Client: Which surface does this nanobody cover? Its target is a BFD-like [2Fe-2S] binding domain-containing protein from Gammaproteobacteria.

Target sequence: MKPDCHTAMIQLIQQARDAFPFGVPEAELCGGKCIGCPKKLLELVDTELCDWETRLEHGEVPKLGDISRLGKLCRNVHRGLKRNGVV

Starting nanobody: QVQLVESGGGVVQPGRSLRLSCAASGFVDLISYMGWYRQAPGKQRELVARIFVIFGDTNYADSVKGRFTISRDNSKNTMYLQMNSLKPEDTAVYYCAATLYSDEDGEPSHWGQGTQVTVSS

Predicted complex (target, then binder):
């Protein structure tokens, strides 16, 4: 059976949007001292999620490498946010 | 499309520890969850521990909380189960399992061969 990268990308995007605090005001993200600039990390991942949502809406079928790259970005951002207590 | 290979099972005395390993290969980037399940003779297979691959969140069966720890090494695509304070009730075949993003209801679609853990005097 061929891998279902379309479903995988949809689910990966949903899991990322469930996990990341995109709706939290910037002032609440950093409680005095930040490591790695949480706001910029959120902006990086949000940009990529929006890009993929648009590409999927227009019928693009992701490749396995696209899943790998987005997954790595999400993990790296999550780690940075965790250092700051944001997630 | 995903292969799972367990190791680390054996025979141990009560109160001792074992560490199980599960190596994943193939299309590993499609895995959303990895977990350990066990099945004792005459019983249904049950979830022991599960880890959310992308973010590392974990869940444990009540019977193993505080004694077992699941972890994962992303660089090696390997999951571990550290089993401390083993009891005779932990005797079972332990299976590594993977749930892909495409799997419905979070049920694993890929299983390892199983490794026997026996806890006896």
């Amino acid at each position: 059976m061929k891998p279902d990268c379309h479903t995988a990308m949809i689910q990966l995007i949903q899991q990322a949007r469930d996990a990341f605090p995109f709706g939290v005001p910037e002032a609440e993200l950093c409680g005095g001292k930040c490591i790695g600039c949480p706001k910029k990390l959120l902006e990086l991942v949000d940009t990529e999620l929006c890009d993929w949502e648009t590409r999927l809406e227009h019928g693009e079928v992701p490749k396995l490498g696209d899943i790998s790259r987005l997954g790595k970005l999400c993990r790296n951002v999550h780690r940075g946010l965790k250092r700051n207590g944001v997630v | 499309q995903v292969q799972l290979v367990e190791s680390g099972g054996g025979v141990v005395q009560p109160g001792r520890s074992l560490r199980l390993s599960c190596a994943a290969s193939g299309f590993v980037d499609l895995i959303s969850y990895m977990g350990w399940y066990r099945q004792a003779p005459g019983k249904q297979r049950e979830l022991v521990a599960r880890i959310f691959v992308i973010f590392g969140d974990t869940n444990y069966a009540d019977s193993v909380k505080g004694r077992f720890t699941i972890s994962r090494d992303n660089s090696k695509n390997t999951m571990y189960l550290q089993m401390n304070s083993l009891k005779p009730e932990d005797t079972a075949v332990y299976y590594c399992a993977a749930t892909l993003y495409s799997d419905e209801d979070g049920e694993p679609s890929h299983w390892g061969q199983g490794t026997q853990v026996t806890v006896s005097s």

Consultant: It covers a largely nonpolar helical surface and the adjoining N-terminal loop. Every structure, gain, loss and unchanged result here is computed rather than measured.

Numbering sequentially along each chain, binder Phe27 and Leu30 in CDR1 rest on target Pro3 and Leu64, and binder Asp29 on target Ser68. In CDR2, Phe52 meets target Gln15, Ile54 meets target Gly71 and Cys74, and Phe55 covers target Ala19, Phe20, Cys74 and His78. CDR3's Tyr101 lies along target Ala8, Gln11, Leu12 and Gln15.

Client: What do the binder replacements Leu30Gly and Phe52Ser do in the first round?

Consultant: Predicted affinity decreases sharply, and no reliable binding pose emerges. Both strip away nonpolar bulk, probably costing the packing against target Pro3, Leu64 and Gln15, but their effects cannot be separated.

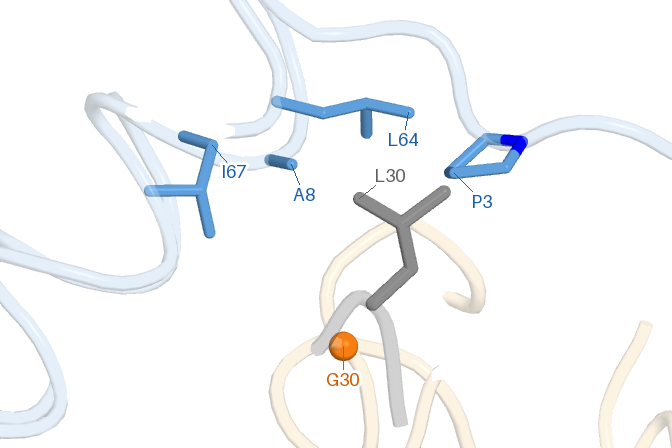
Leu30Gly beside target Pro3, Ala8, Leu64 and Ile67, with the old side chain gray, the new one orange and target residues blue. Only one of the repeated predictions is pictured each time, with dashes for its possible hydrogen bonds; a bond that most other predictions lack is treated as absent in the text.

Client: And Phe52Ile alone?

Consultant: It ranks higher and becomes the best design so far. Isoleucine only grazes target Gln15, which now hydrogen-bonds to binder Ser32 and Tyr101 and packs against binder Phe55. Removing the ring may let these neighbours settle around the glutamine's amide.

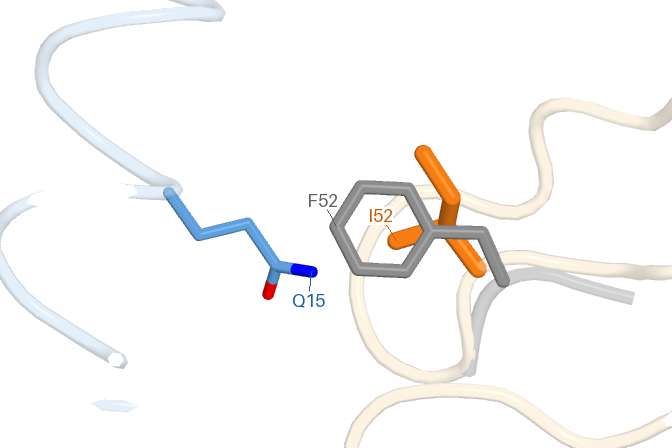
Phe52Ile beside target Gln15.

Client: What about Ile52Gly with Tyr101Met?

Consultant: That design is far less likely to bind, by the model. Glycine loses touch with the target, while methionine keeps target Ala8 and Leu12 but gives up Gln11. The hydrogen bonds from binder positions 32 and 101 to target Gln15 disappear, a plausible cost of the pair.

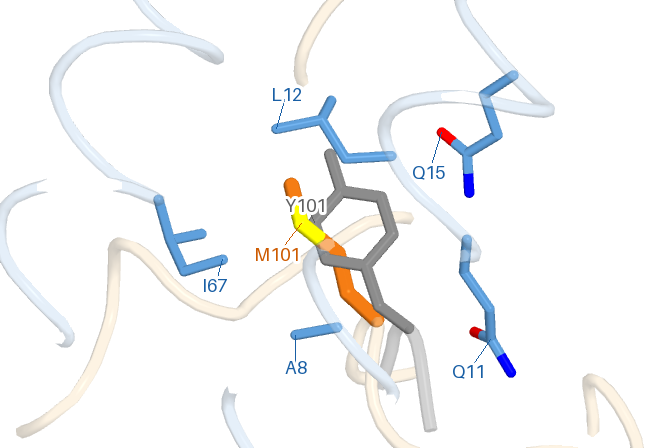
Tyr101Met among target Ala8, Gln11, Leu12 and Gln15.

Client: How do Ile54Ser and Phe55Leu fare in CDR2?

Consultant: The pair ranks far lower, with no dependable placement on the target. Binder Ile54 has only light contacts beforehand, whereas Phe55 spreads across target residues including Ala19, Phe20 and His78. Smaller side chains may leave that patch poorly filled.

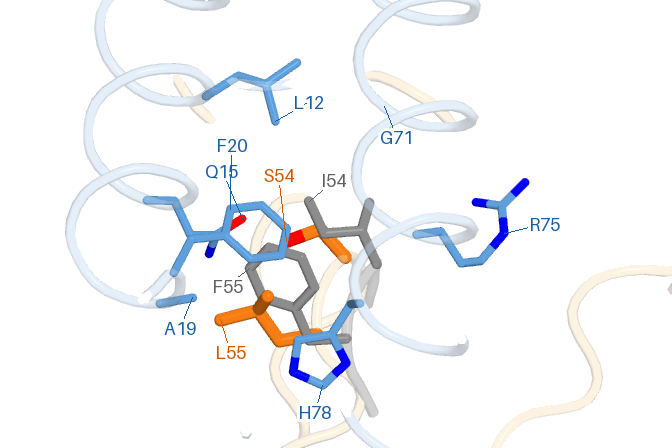
Ile54Ser and Phe55Leu overlaid on the earlier pose, near target Leu12, Phe20, Gly71 and His78.

Client: Suppose we make Phe27Trp and Glu104Tyr?

Consultant: Predicted affinity increases, and both carry forward. The larger CDR1 ring lies against target Lys2 and Pro3, where phenylalanine meets Pro3 and Leu64. Binder position 104 in CDR3 has no lasting contact either way. Tryptophan's broad face may suit the target's loop, but neither replacement can take sole credit.

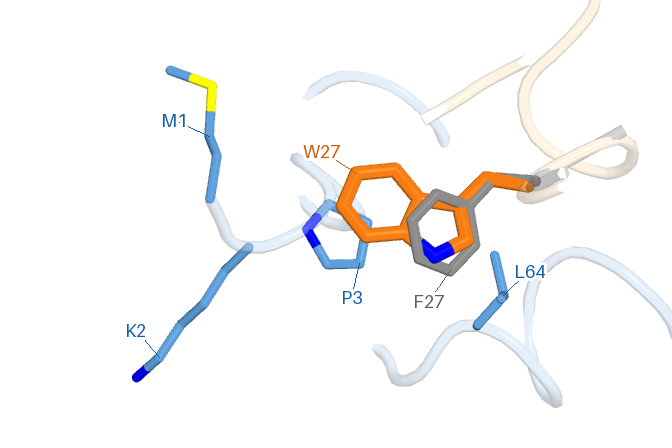
Phe27Trp beside target Met1, Lys2, Pro3 and Leu64.

Client: What does Ile54Leu do?

Consultant: It is predicted to be harmless, with no clear gain, so isoleucine stays. Leucine trades packing on target Gln15 for Leu12 and Gly71, and binder Phe55 also leaves that glutamine. The exchange seems to balance out.

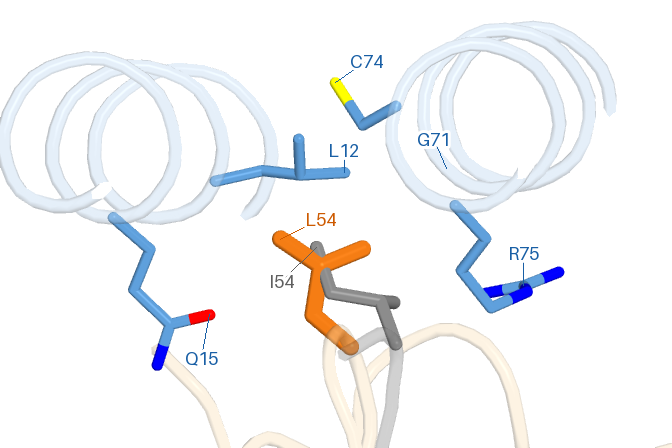
Ile54Leu near target Leu12, Gln15 and Gly71.

Client: And Asp57Ser, further along CDR2?

Consultant: Predicted affinity is about the same, and serine is not kept. Aspartate only brushes target His78 and Lys82, and serine makes no stable contact, suggesting that this negative charge contributes little.

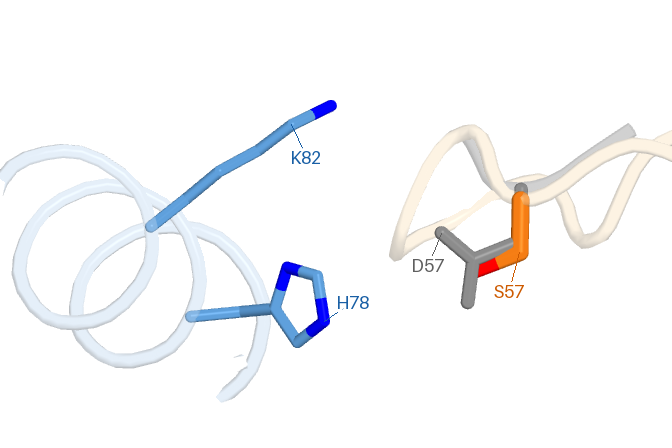
Asp57Ser near target His78 and Lys82.

Client: What comes of Ile54Glu with Phe55Thr?

Consultant: They are predicted to be very harmful, and the model cannot settle on a complex. The original residues pack against target Gln15 and, through the ring, the patch around target Phe20. Losing that ring while placing a charge near nonpolar surface is probably costly.

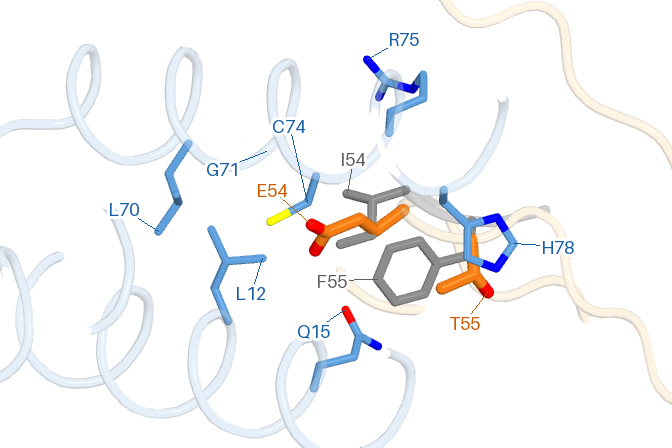
Ile54Glu and Phe55Thr overlaid on the earlier pose, near target Leu12, Gln15, Cys74 and His78.

Client: How does the round with Ile52Asn go?

Consultant: It ranks about level, so isoleucine remains. Asparagine turns a glancing contact with target Gln15 into a hydrogen bond, but binder Ser32 and Tyr101 lose theirs. A new bond may bring nothing when it displaces existing partners.

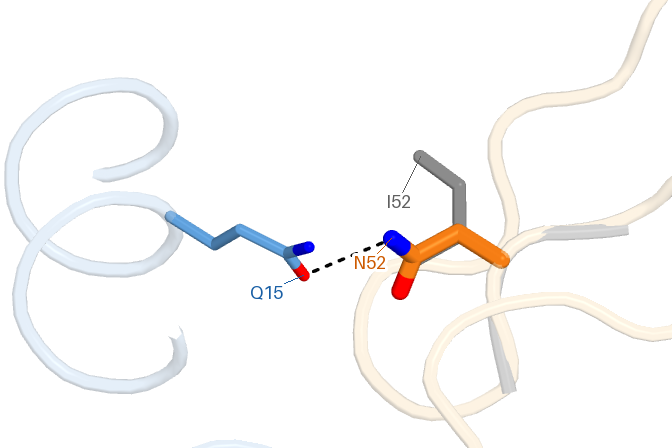
Ile52Asn beside target Gln15.

Client: What about Ser32Tyr in CDR1, together with Tyr101Leu?

Consultant: Predicted affinity is much lower, and the pose is uncertain. Both original side chains hydrogen-bond to target Gln15. Leucine has no hydroxyl, and tyrosine holds its hydroxyl much further out than serine, so that arrangement probably breaks down.

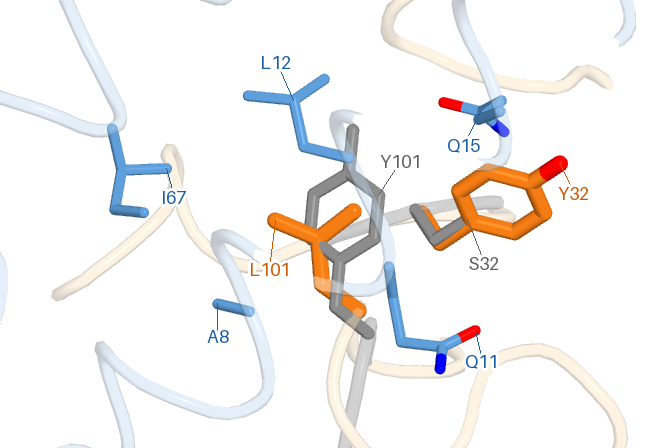
Ser32Tyr and Tyr101Leu overlaid on the earlier pose, near target Ala8, Gln11, Leu12 and Gln15.

Client: And Trp27Tyr with Asp57His?

Consultant: This design ranks far lower. Tyrosine gives up target Lys2, keeps Pro3, and adds Leu64 and a hydrogen bond to the Met1 backbone. Histidine skims target His78 and no longer reaches Lys82. These contacts do not readily explain so large a drop.

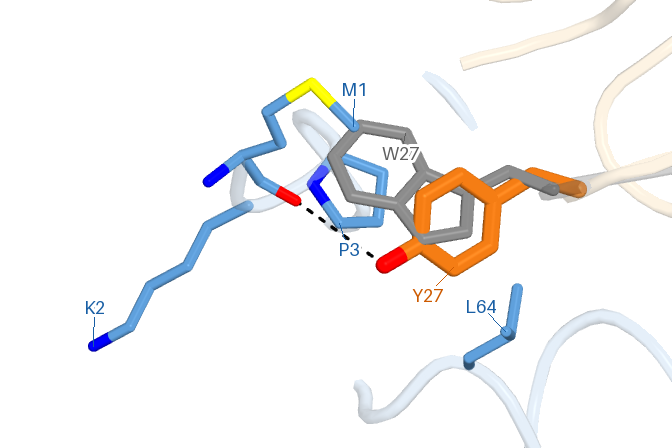
Trp27Tyr beside target Met1, Lys2, Pro3 and Leu64.

Client: What happens with Phe55Trp and Tyr101Phe?

Consultant: Predicted affinity decreases steeply. Tryptophan keeps the old ring's contacts, adds target Ala16 and hydrogen-bonds to target Gln15. Phenylalanine still lies along the helix, but binder positions 101 and 32 lose their bonds to that glutamine. Either those losses or the added bulk could be responsible.

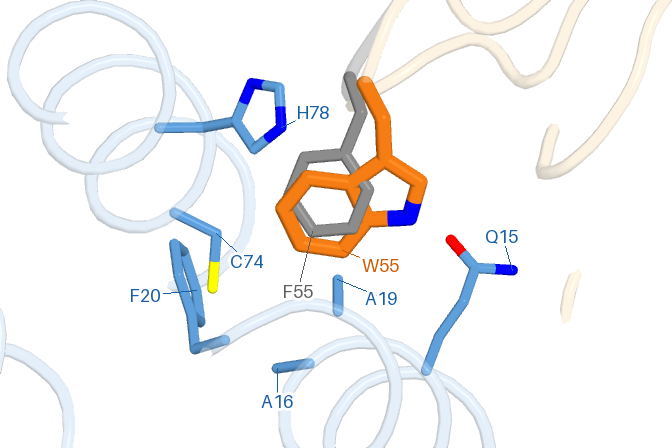
Phe55Trp among target Gln15, Ala16, Ala19, Phe20, Cys74 and His78.

Client: How about Trp27Phe with Ile52Asp?

Consultant: By the model, it is much less likely to bind, and no convincing complex forms. Earlier designs dock with Phe27, so suspicion falls on binder Asp52, which may bury a charge near target Gln15. This round does not isolate it.

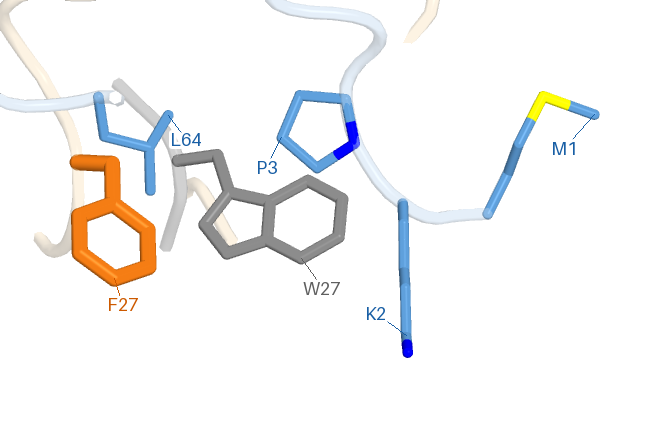
Trp27Phe near target Met1, Lys2, Pro3 and Leu64.

Client: And Ile54Asp with Tyr101Met?

Consultant: The pair is predicted to be strongly harmful, leaving no trustworthy pose. Aspartate puts a charge where isoleucine packs against target Gln15, and methionine lacks the hydroxyl that bonds to the same residue. Both may contribute.

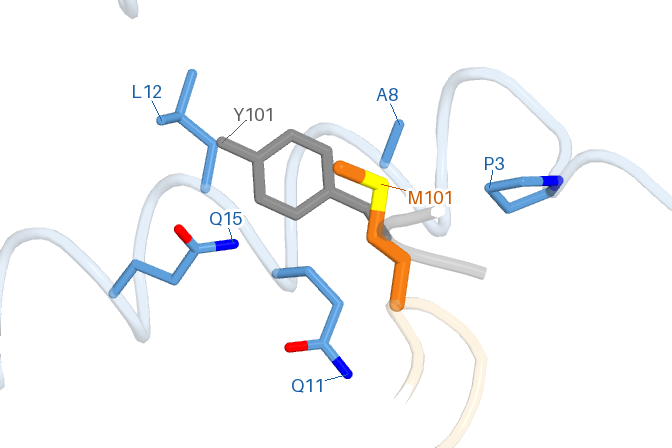
Tyr101Met near target Ala8, Gln11, Leu12 and Gln15.

Client: What does Tyr33Lys in CDR1 do alongside Ile54Leu?

Consultant: Predicted affinity is higher, making this the best design so far. Tyrosine grazes target Gln15, while lysine has no steady partner. Leucine keeps target Gln15 and adds Leu12 and Gly71. Binder Asp29, Leu30 and Phe55 gain target Ile67, Cys5 and Arg75 respectively, though binder Ser32 and Phe55 lose their hold on the glutamine. Since Ile54Leu alone is neutral, the gain seems to need Tyr33Lys, perhaps by letting the loops reseat.

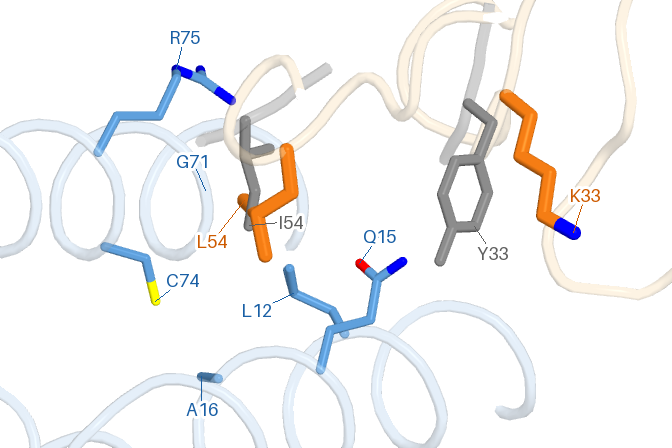
Tyr33Lys and Ile54Leu with target Leu12, Gln15, Gly71 and Arg75.

Client: From there, what about Leu54Phe with Ser102Met in CDR3?

Consultant: It ranks much lower. Methionine keeps target Asp4 and adds Thr7. The new ring leaves target Gly71 and spreads onto Ala19, Phe20 and His78, while binder Phe55 loses target Phe20. The neighbouring rings may be competing.

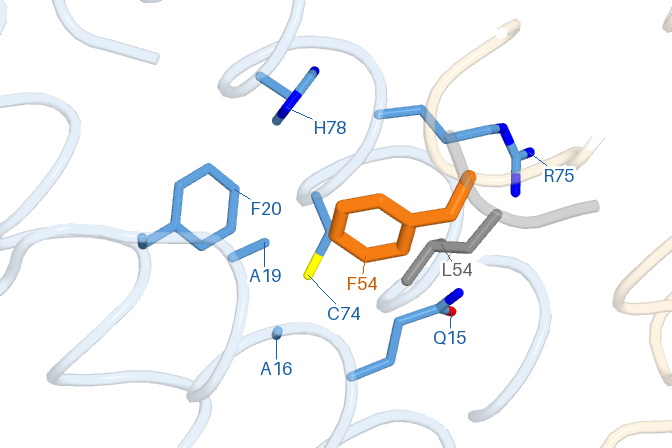
Leu54Phe among target Gln15, Ala19, Phe20, Cys74 and His78.

Client: And Phe55Leu with Tyr101Phe?

Consultant: Predicted affinity decreases greatly. Leucine retains target Ala19 and His78, with a backbone hydrogen bond to the latter, but loses Phe20, Cys74 and Arg75. Phenylalanine preserves tyrosine's packing without its bond to target Gln15. Either loss could matter.

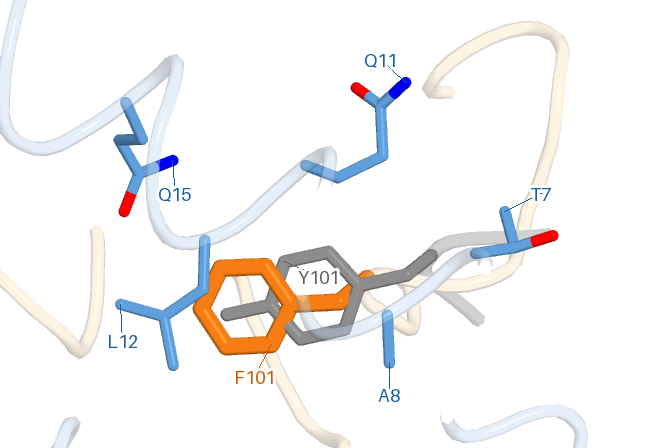
Tyr101Phe beside target Ala8, Gln11, Leu12 and Gln15.

Client: What does Leu54Phe do by itself?

Consultant: It is predicted to be very harmful, even without Ser102Met. Again the ring moves from target Gly71 toward Phe20, which binder Phe55 stops packing against. Binder Asp29 and Leu30 also lose target Ile67 and Cys5. A new hydrogen bond from binder Asp29 to target Ser68 apparently cannot offset the disturbance.

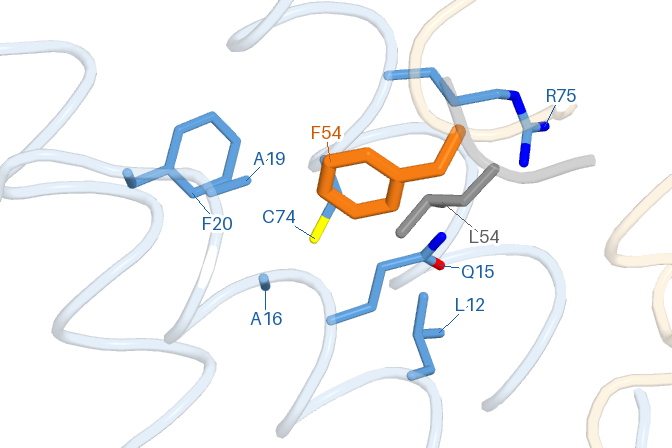
Leu54Phe among target Leu12, Gln15, Ala19, Phe20 and Cys74.

Client: Which design is best overall?

Consultant: The one carrying Phe27Trp, Tyr33Lys, Phe52Ile, Ile54Leu and Glu104Tyr. It ranks far higher than the start, with a confidently predicted interface.

Final sequence: QVQLVESGGGVVQPGRSLRLSCAASGWVDLISKMGWYRQAPGKQRELVARIIVLFGDTNYADSVKGRFTISRDNSKNTMYLQMNSLKPEDTAVYYCAATLYSDYDGEPSHWGQGTQVTVSS

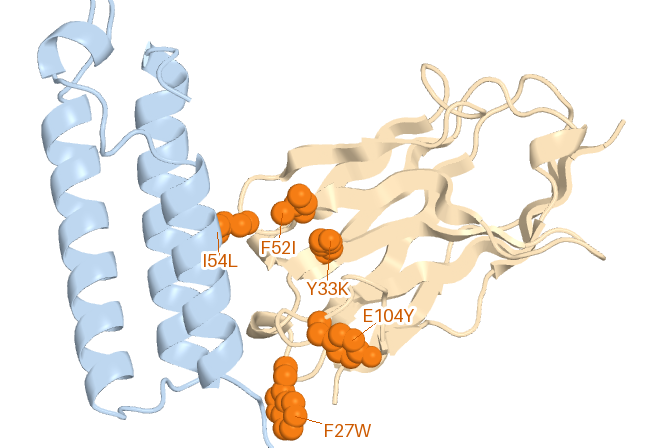
The final complex, with the target pale blue, the binder pale orange and side chains that differ from the start as orange spheres.

Client: So what does this target want from a binder?

Consultant: The predictions favor nonpolar packing around a hydrogen bond to target Gln15. Binder Tyr101 supplies that bond while covering target Ala8, Gln11 and Leu12. Binder Phe55 fills the patch around target Phe20, Cys74 and His78, best accompanied by leucine or isoleucine at 54. Every variant replacing Phe55 or Tyr101 ranks far lower, though each carries another replacement too.

In CDR1, they favor Trp27 and Leu30 over target Pro3 and Leu64, with binder Asp29 against target Ile67 and Ser68. Binder position 52 suits a medium-sized, uncharged residue such as isoleucine or asparagine. Binder Lys33 and Tyr104 make no steady contact, so any benefit is probably indirect.

The clearest thing to avoid is phenylalanine at 54. With less certainty, the paired replacements argue against acidic or very small residues at 52 and 54, and against losing the hydroxyl at 101.